The starting design is a 94-residue helical minibinder that rests helices 1 and 4 against its target, a DUF4258 domain-containing protein.

Target sequence: MNKIRFEVRSTLDVMIRTTEEYWELITELKHPIIKKYENEVKETLQDPDEVRVSKKDSTVFLYYKQYRRLKMRYICVLTKRLNSEGFIISAYLADKIKKGNIIWQKKS

Starting binder: NEDEEEQRDEDKMLIDSLLRVIEYNIRAQGMDPNSPQVIKLLQDHIAAAEPKAKVSKLIAAFVEVLRKFLDLSKNGKLSYEAMMALLREFYAAN

Predicted complex (target, then binder):
């Protein structure tokens, strides 16, 4: 019933996925502006500028990528790791990176 | 207030994390949503979240969603559709 909408391998070498119904929850209720940036959400997971881990939950990871065409704003993709798999739990636009501890950063 | 904004953001992340764990156990693991295992799962999450619910209106609202899941499950009426309907209502209000 709950069809996989997409699945990508993240820069941390984790398969991260979301379902049609959960993506609808994000894009209809939580963060509607993300609806038009599905490709950028995938890119942010695959090739982020940096990845942070939640200070309060070591299984929650925040993937950040800055986009020039979004007036230098970031897409942040929030994920939950369960066993060896990852799931999208939120995605949004952010003006700054301000949450979590850095665990991976792309070399400039 | 920066502390209140940070706390609200952390509460949102906690809610999203708990929801994913619950959904994973029910759907990805093939659990019957009306089974004793799901009832225990919901009871454990409600109990764990109650202390924070005393100091966070957002967590308290989410705990009420979990109580509705629990009531439906005990009556054999919890389904993915019912869960999504309650979650849509929760996010629309918060």
């Amino acid at each position: 019933m709950n069809k996989i909408r997409f699945e990508v391998r993240s820069t941390l070498d984790v398969m991260i996925r979301t379902t049609e119904e959960y993506w609808e929850l994000i894009t209809e209720l939580k963060h509607p502006i993300i609806k038009k940036y599905e490709n950028e959400v995938k890119e942010t997971l695959q090739d982020p500028d940096e990845v942070r881990v939640s200070k309060k939950d070591s299984t929650v990871f925040l993937y950040y990528k800055q986009y020039r065409r979004l007036k230098m704003r970031y897409i942040c993709v929030l994920t939950k790791r369960l066993n060896s798999e990852g799931f999208i739990i939120s995605a949004y636009l952010a003006d700054k990176i301000k949450k979590g501890n850095i665990i991976w950063q792309k070399k400039s | 207030n920066e502390d209140e904004e940070e706390q609200r953001d952390e509460d949102k992340m906690l809610i999203d994390s708990l929801l994913r764990v619950i959904e994973y156990n029910i759907r990805a693991q093939g659990m019957d949503p009306n089974s004793p295992q799901v009832i225990k799962l919901l009871q454990d999450h409600i109990a764990a979240a109650e202390p924070k619910a005393k100091v966070s209106k957002l967590i308290a609202a989410f705990v009420e969603v979990l109580r509705k899941f629990l009531d439906l499950s005990k009556n054999g009426k919890l389904s993915y559709e019912a869960m999504m309907a309650l979650l849509r209502e929760f996010y629309a209000a918060n």

Helix 1 crosses the target's strands, where the binder's M13, R20 and Y24 cover a patch formed by target L78, L82, F87 and I89, and its polar side chains meet nearby lysines. Helix 4 leans on the helical stretch from target E21 to K30. Every structure and outcome here is a prediction, with no binding measurement behind it. Each step is compared with the baseline, the best design so far.

## Step 1: D16W

What does a bulky tryptophan do in place of an aspartate? D16W is predicted to diminish binding. The binder's D16 forms a salt bridge with target K30 and lies against I89. Tryptophan cannot pair charges, which may be why the variant has no reliable modelled placement.

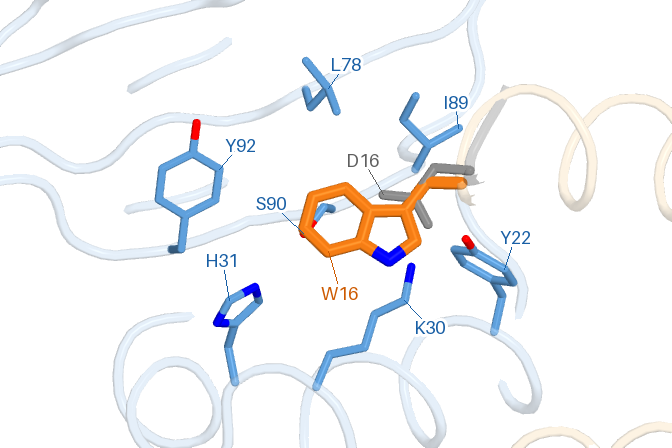
D16W near target K30 and I89, with the old side chain gray, the new one orange and target residues blue. The close-ups each come from a single predicted structure, whose polar contacts are dashed; the discussion ignores those that don't recur across predictions.

## Step 2: Q7L

Does the more hydrophobic Q7L matter? The prediction hardly moves, and the baseline stays. Glutamine only grazes target K56, and leucine finds no lasting partner, so there seems to be little here to bury.

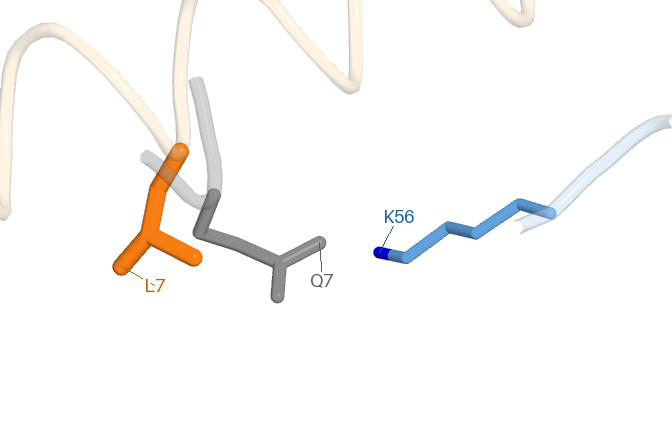
Q7L beside target K56.

## Step 3: E5Q

What follows when E5Q removes a negative charge early in helix 1? It comes out ahead in the prediction and becomes the baseline. Neither side chain holds a stable contact with the target, so the contacts do not explain the gain.

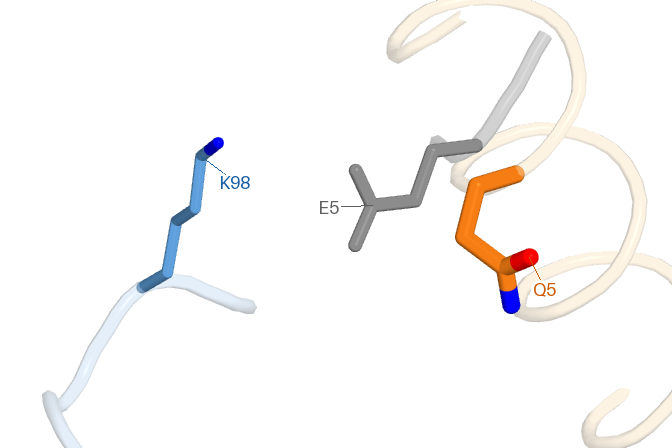
E5Q with target K98.

## Step 4: Y24L

Can leucine stand in for tyrosine? Y24L is a poorer predicted binder. Both side chains rest on target L82 and F87, but only tyrosine hydrogen-bonds to N83. Binder R20 also slips off target K80 and L82. The site appears to suit a ring with a polar tip.

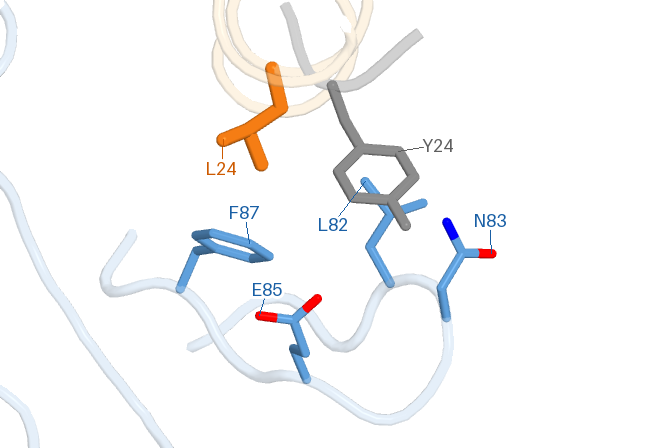
Y24L among target L82, N83 and F87.

## Step 5: R20G

And if R20G removes a side chain altogether? The variant falls behind in the prediction. The long arginine lies across target K80, L82, F87 and I89, whereas glycine scarcely reaches the surface. Losing that packing without enough in return is the likely cost.

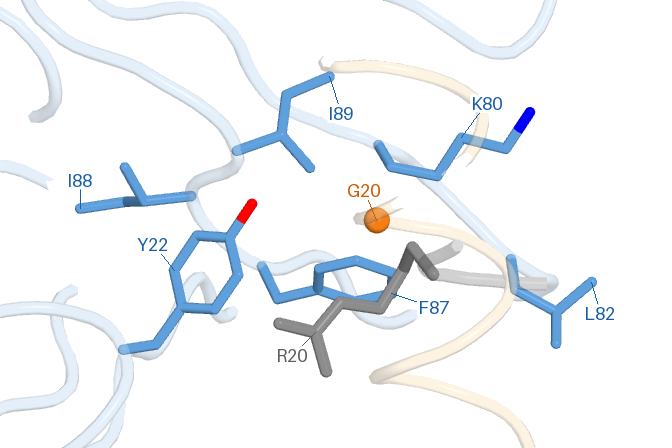
R20G over target K80, L82, F87 and I89.

## Step 6: M84E

How does helix 4 take the added charge of M84E? It is predicted to diminish binding. Methionine sits against target E21, and glutamate brings a negative charge close to that same acid, so repulsion is plausible.

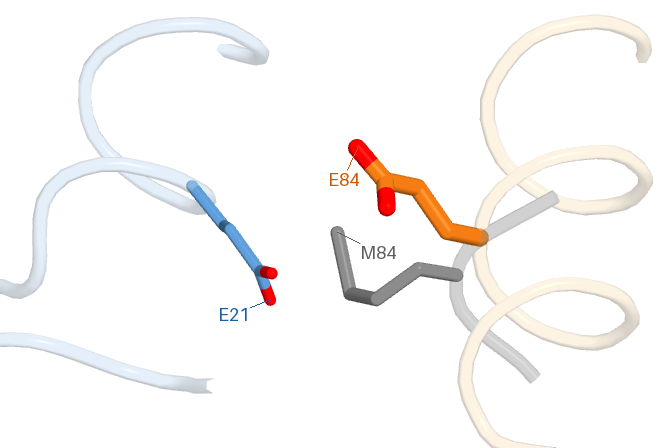
M84E next to target E21.

## Step 7: A28V

What do the extra methyl groups of A28V change? They are predicted to boost binding, and the substitution joins E5Q in the baseline. Alanine has no consistent partner, while valine reaches target F87, probably extending the hydrophobic interface. Binder Y24 also gains a hydrogen bond to target E85, and binder R27 a salt bridge to target E21.

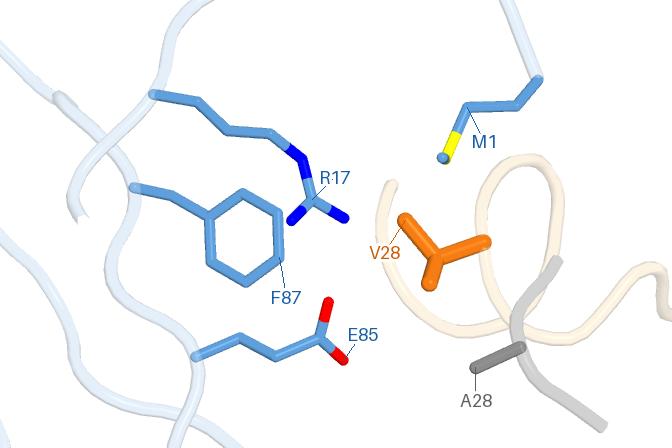
A28V near target R17, E85 and F87.

## Step 8: R27N

What happens when R27N shortens the neighboring residue? Predicted binding is about level, so arginine stays. Asparagine gives up the salt bridge to target E21 and the packing on N2, merely brushing M1 and N2. That bridge appears dispensable.

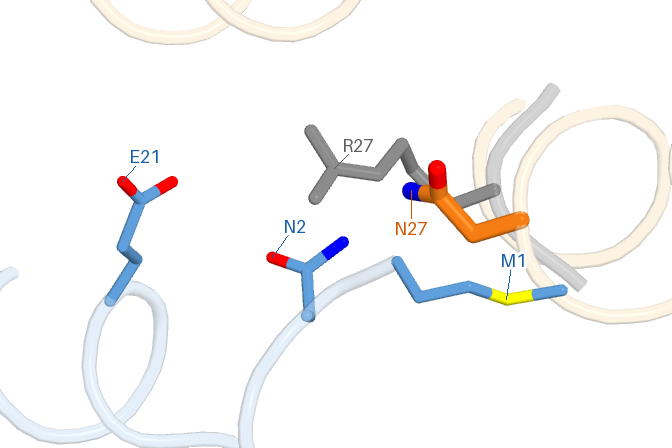
R27N with target M1, N2 and E21.

## Step 9: S17D and R20M

How do S17D and R20M fare together? They come out far behind in the prediction. Serine's hydrogen bonds to target D57 and K80 vanish, and methionine keeps only target I89 from arginine's broad footprint. An aspartate may be unwelcome near target D57, but the pair does not reveal which substitution costs more.

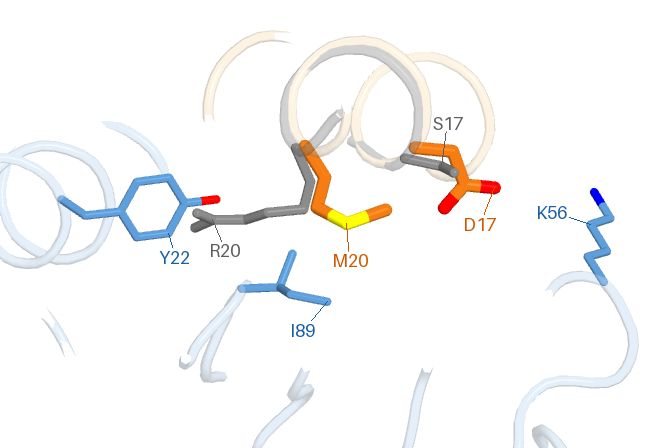
S17D and R20M near target Y22, K56 and I89, with the old binder laid onto the new pose.

## Step 10: D9I and Y91R

Suppose D9I removes one charge while Y91R adds another? The result is a much poorer predicted binder, with no dependable pose. In the baseline, D9 touches target K99, and Y91 covers target L25, L29 and K30. Arginine plausibly suits those leucines and that lysine less than a ring does, though neither substitution is tested alone.

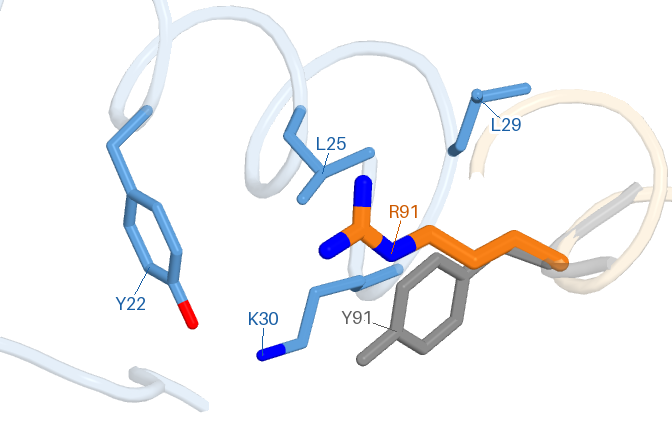
Y91R near target L25, L29 and K30, with the variant laid onto the earlier design's pose.

## Step 11: R88Y and A92V

What about making helix 4 more hydrophobic with R88Y and A92V? The pair is predicted to diminish binding sharply. Tyrosine keeps arginine's contact with target L29 but loses the salt bridge to E24, while valine, like alanine, only skims L29. The lost bridge or the added bulk could be responsible.

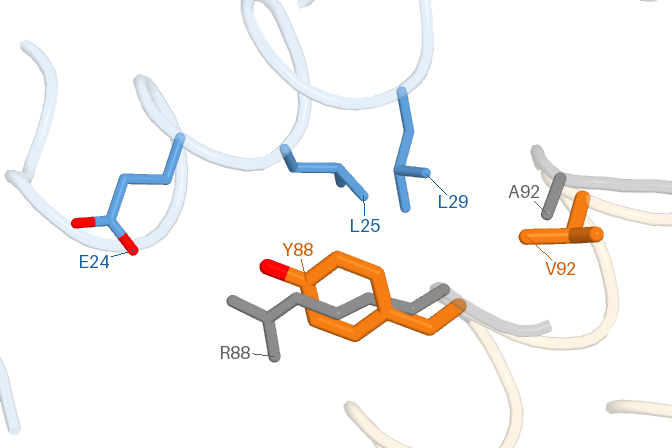
R88Y and A92V facing target E24, L25 and L29.

## Step 12: D9Q

Does position 9 need its acid? D9Q leaves predicted binding essentially unchanged and is not kept. Aspartate's contact with target K99 fades to a light touch with glutamine, suggesting that it contributes little.

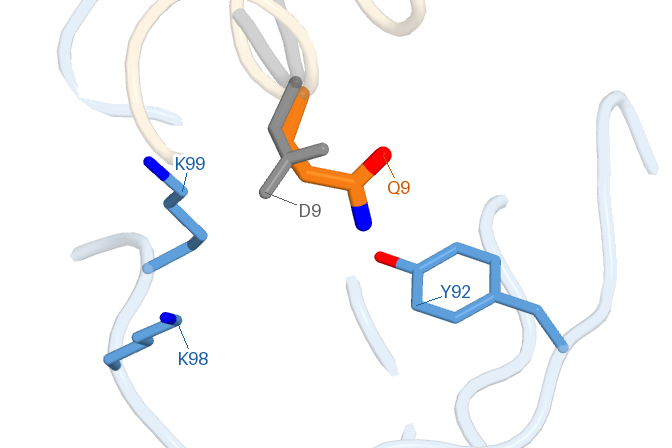
D9Q with target Y92, K98 and K99.

## Step 13: E10L and S17F

What if E10L and S17F make helix 1 less polar? This variant lands far behind in the prediction and cannot be placed with confidence. Binder E10 only grazes target K56 and K99, whereas binder S17 hydrogen-bonds to target D57 and K80. A large nonpolar ring at that polar site is the likelier cause, although the effects are not separated.

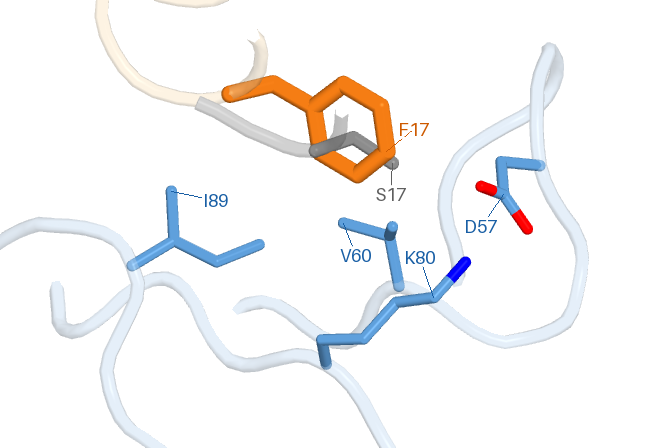
S17F among target D57, V60, K80 and I89.

## Step 14: S17R

How does a positive charge do at the same position? S17R is a far poorer predicted binder. Arginine forms a salt bridge with target D57 and touches V60, but serine's bond to target K80 is gone, and binder R20 loses its hold on target K80 and L82. Taken with the aspartate and phenylalanine variants, this suggests a site suited to something small, neutral and polar.

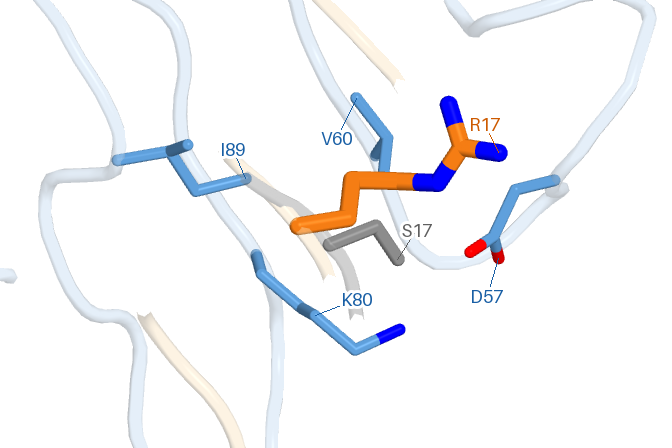
S17R beside target D57, V60 and K80.

## Step 15: L19I

Does moving a side chain's branch, as L19I does, register? The prediction is about even, and leucine remains. Either isomer makes only glancing contact with target Y22, so the exact shape probably matters little.

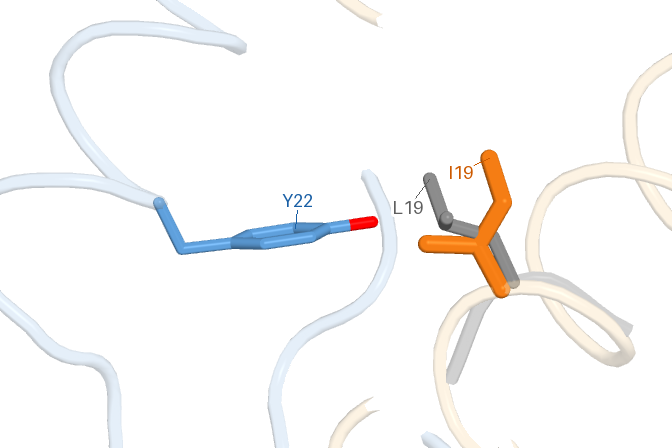
L19I next to target Y22.

## Step 16: R20G and E23F

What happens when R20G returns alongside E23F? Together they are predicted to boost binding, and both enter the baseline. Glycine again surrenders arginine's packing, but phenylalanine settles against target Y22, which glutamate hardly reached. Binder M13 also gains target V60, and binder D16 gains target L78.

Aromatic packing may repay the loss, with glycine perhaps allowing a closer fit. E23F is never tried alone, however, and the baseline has acquired A28V since step 5, so the credit belongs to the pair in this setting.

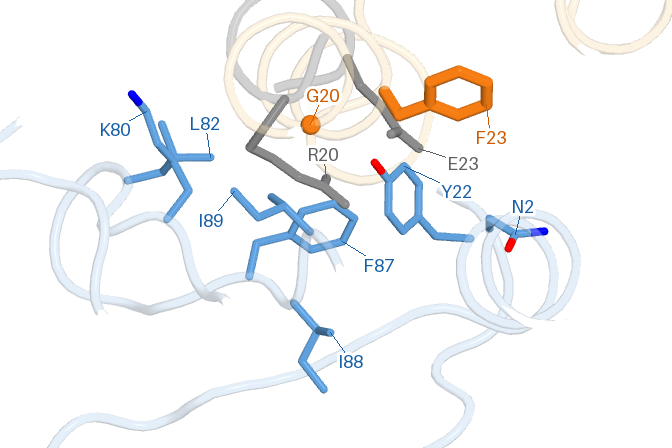
R20G and E23F with target Y22, K80, F87 and I89.

## Step 17: V38M

Can V38M, over in helix 2, influence the interface? It makes no clear difference to predicted binding and is left out. Some contacts shift elsewhere, but neither valine nor methionine steadily engages the target.

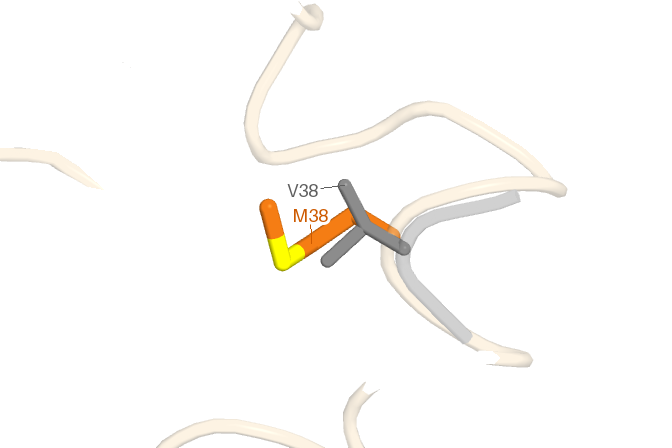
V38M, with no target residue close enough to be drawn.

## Step 18: D9E and R27N

How does R27N behave when paired with D9E? The combination is a better predicted binder and is carried forward. Glutamate keeps aspartate's salt bridge to target K98 and moves its packing from K99 to K98. Asparagine retains the backbone hydrogen bond to target N2, nestles against N2 and T19, and exchanges arginine's salt bridge with E21 for hydrogen bonds to T19 and E21.

R27N alone is neutral in step 8, so this polar network may depend on the altered surroundings. The gain cannot be assigned to either substitution.

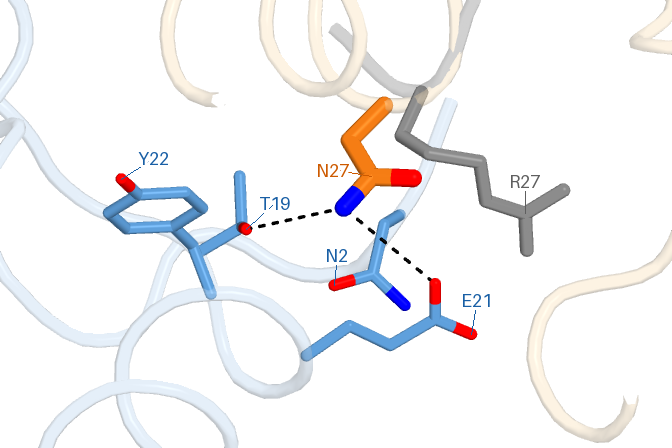
R27N among target N2, T19, E21 and Y22.

## What the predictions favor

The best design overall carries E5Q, D9E, R20G, E23F, R27N and A28V. It is a far better predicted binder than the start, with a confidently modelled interface.

Final binder: NEDEQEQREEDKMLIDSLLGVIFYNINVQGMDPNSPQVIKLLQDHIAAAEPKAKVSKLIAAFVEVLRKFLDLSKNGKLSYEAMMALLREFYAAN

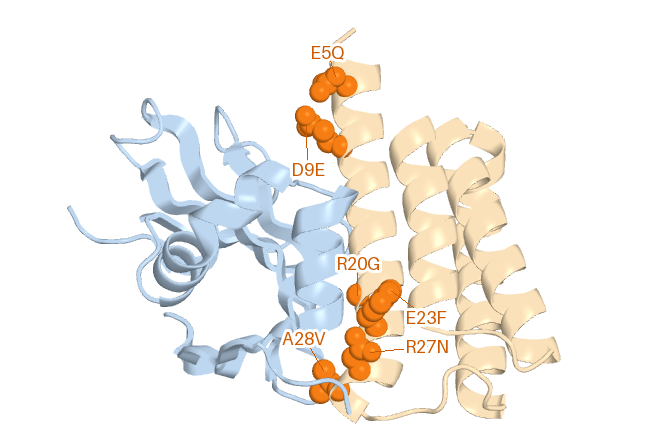
The final complex, with the target pale blue, the binder pale orange and side chains that differ from the start as orange spheres.

On helix 1, the predictions favor a hydrophobic cluster around target F87: an aromatic F23 that also meets target Y22 (with glycine at binder position 20), a Y24 that hydrogen-bonds to target N83 and E85, and a compact V28. Binder M13 covers target L78. Polar partners frame this patch, with binder D16 at target K30, a small S17 at target K80, N27 at target T19 and E21, and E9 at target K98.

On helix 4, they favor an uncharged M84 beside the target's acids, with R88 and the ring of Y91 against target L29, although the evidence for those last two comes from paired substitutions.

They disfavor tryptophan at binder position 16, bulk or charge at 17, leucine at 24, an acid at 84, and stripping position 20 without compensating packing nearby.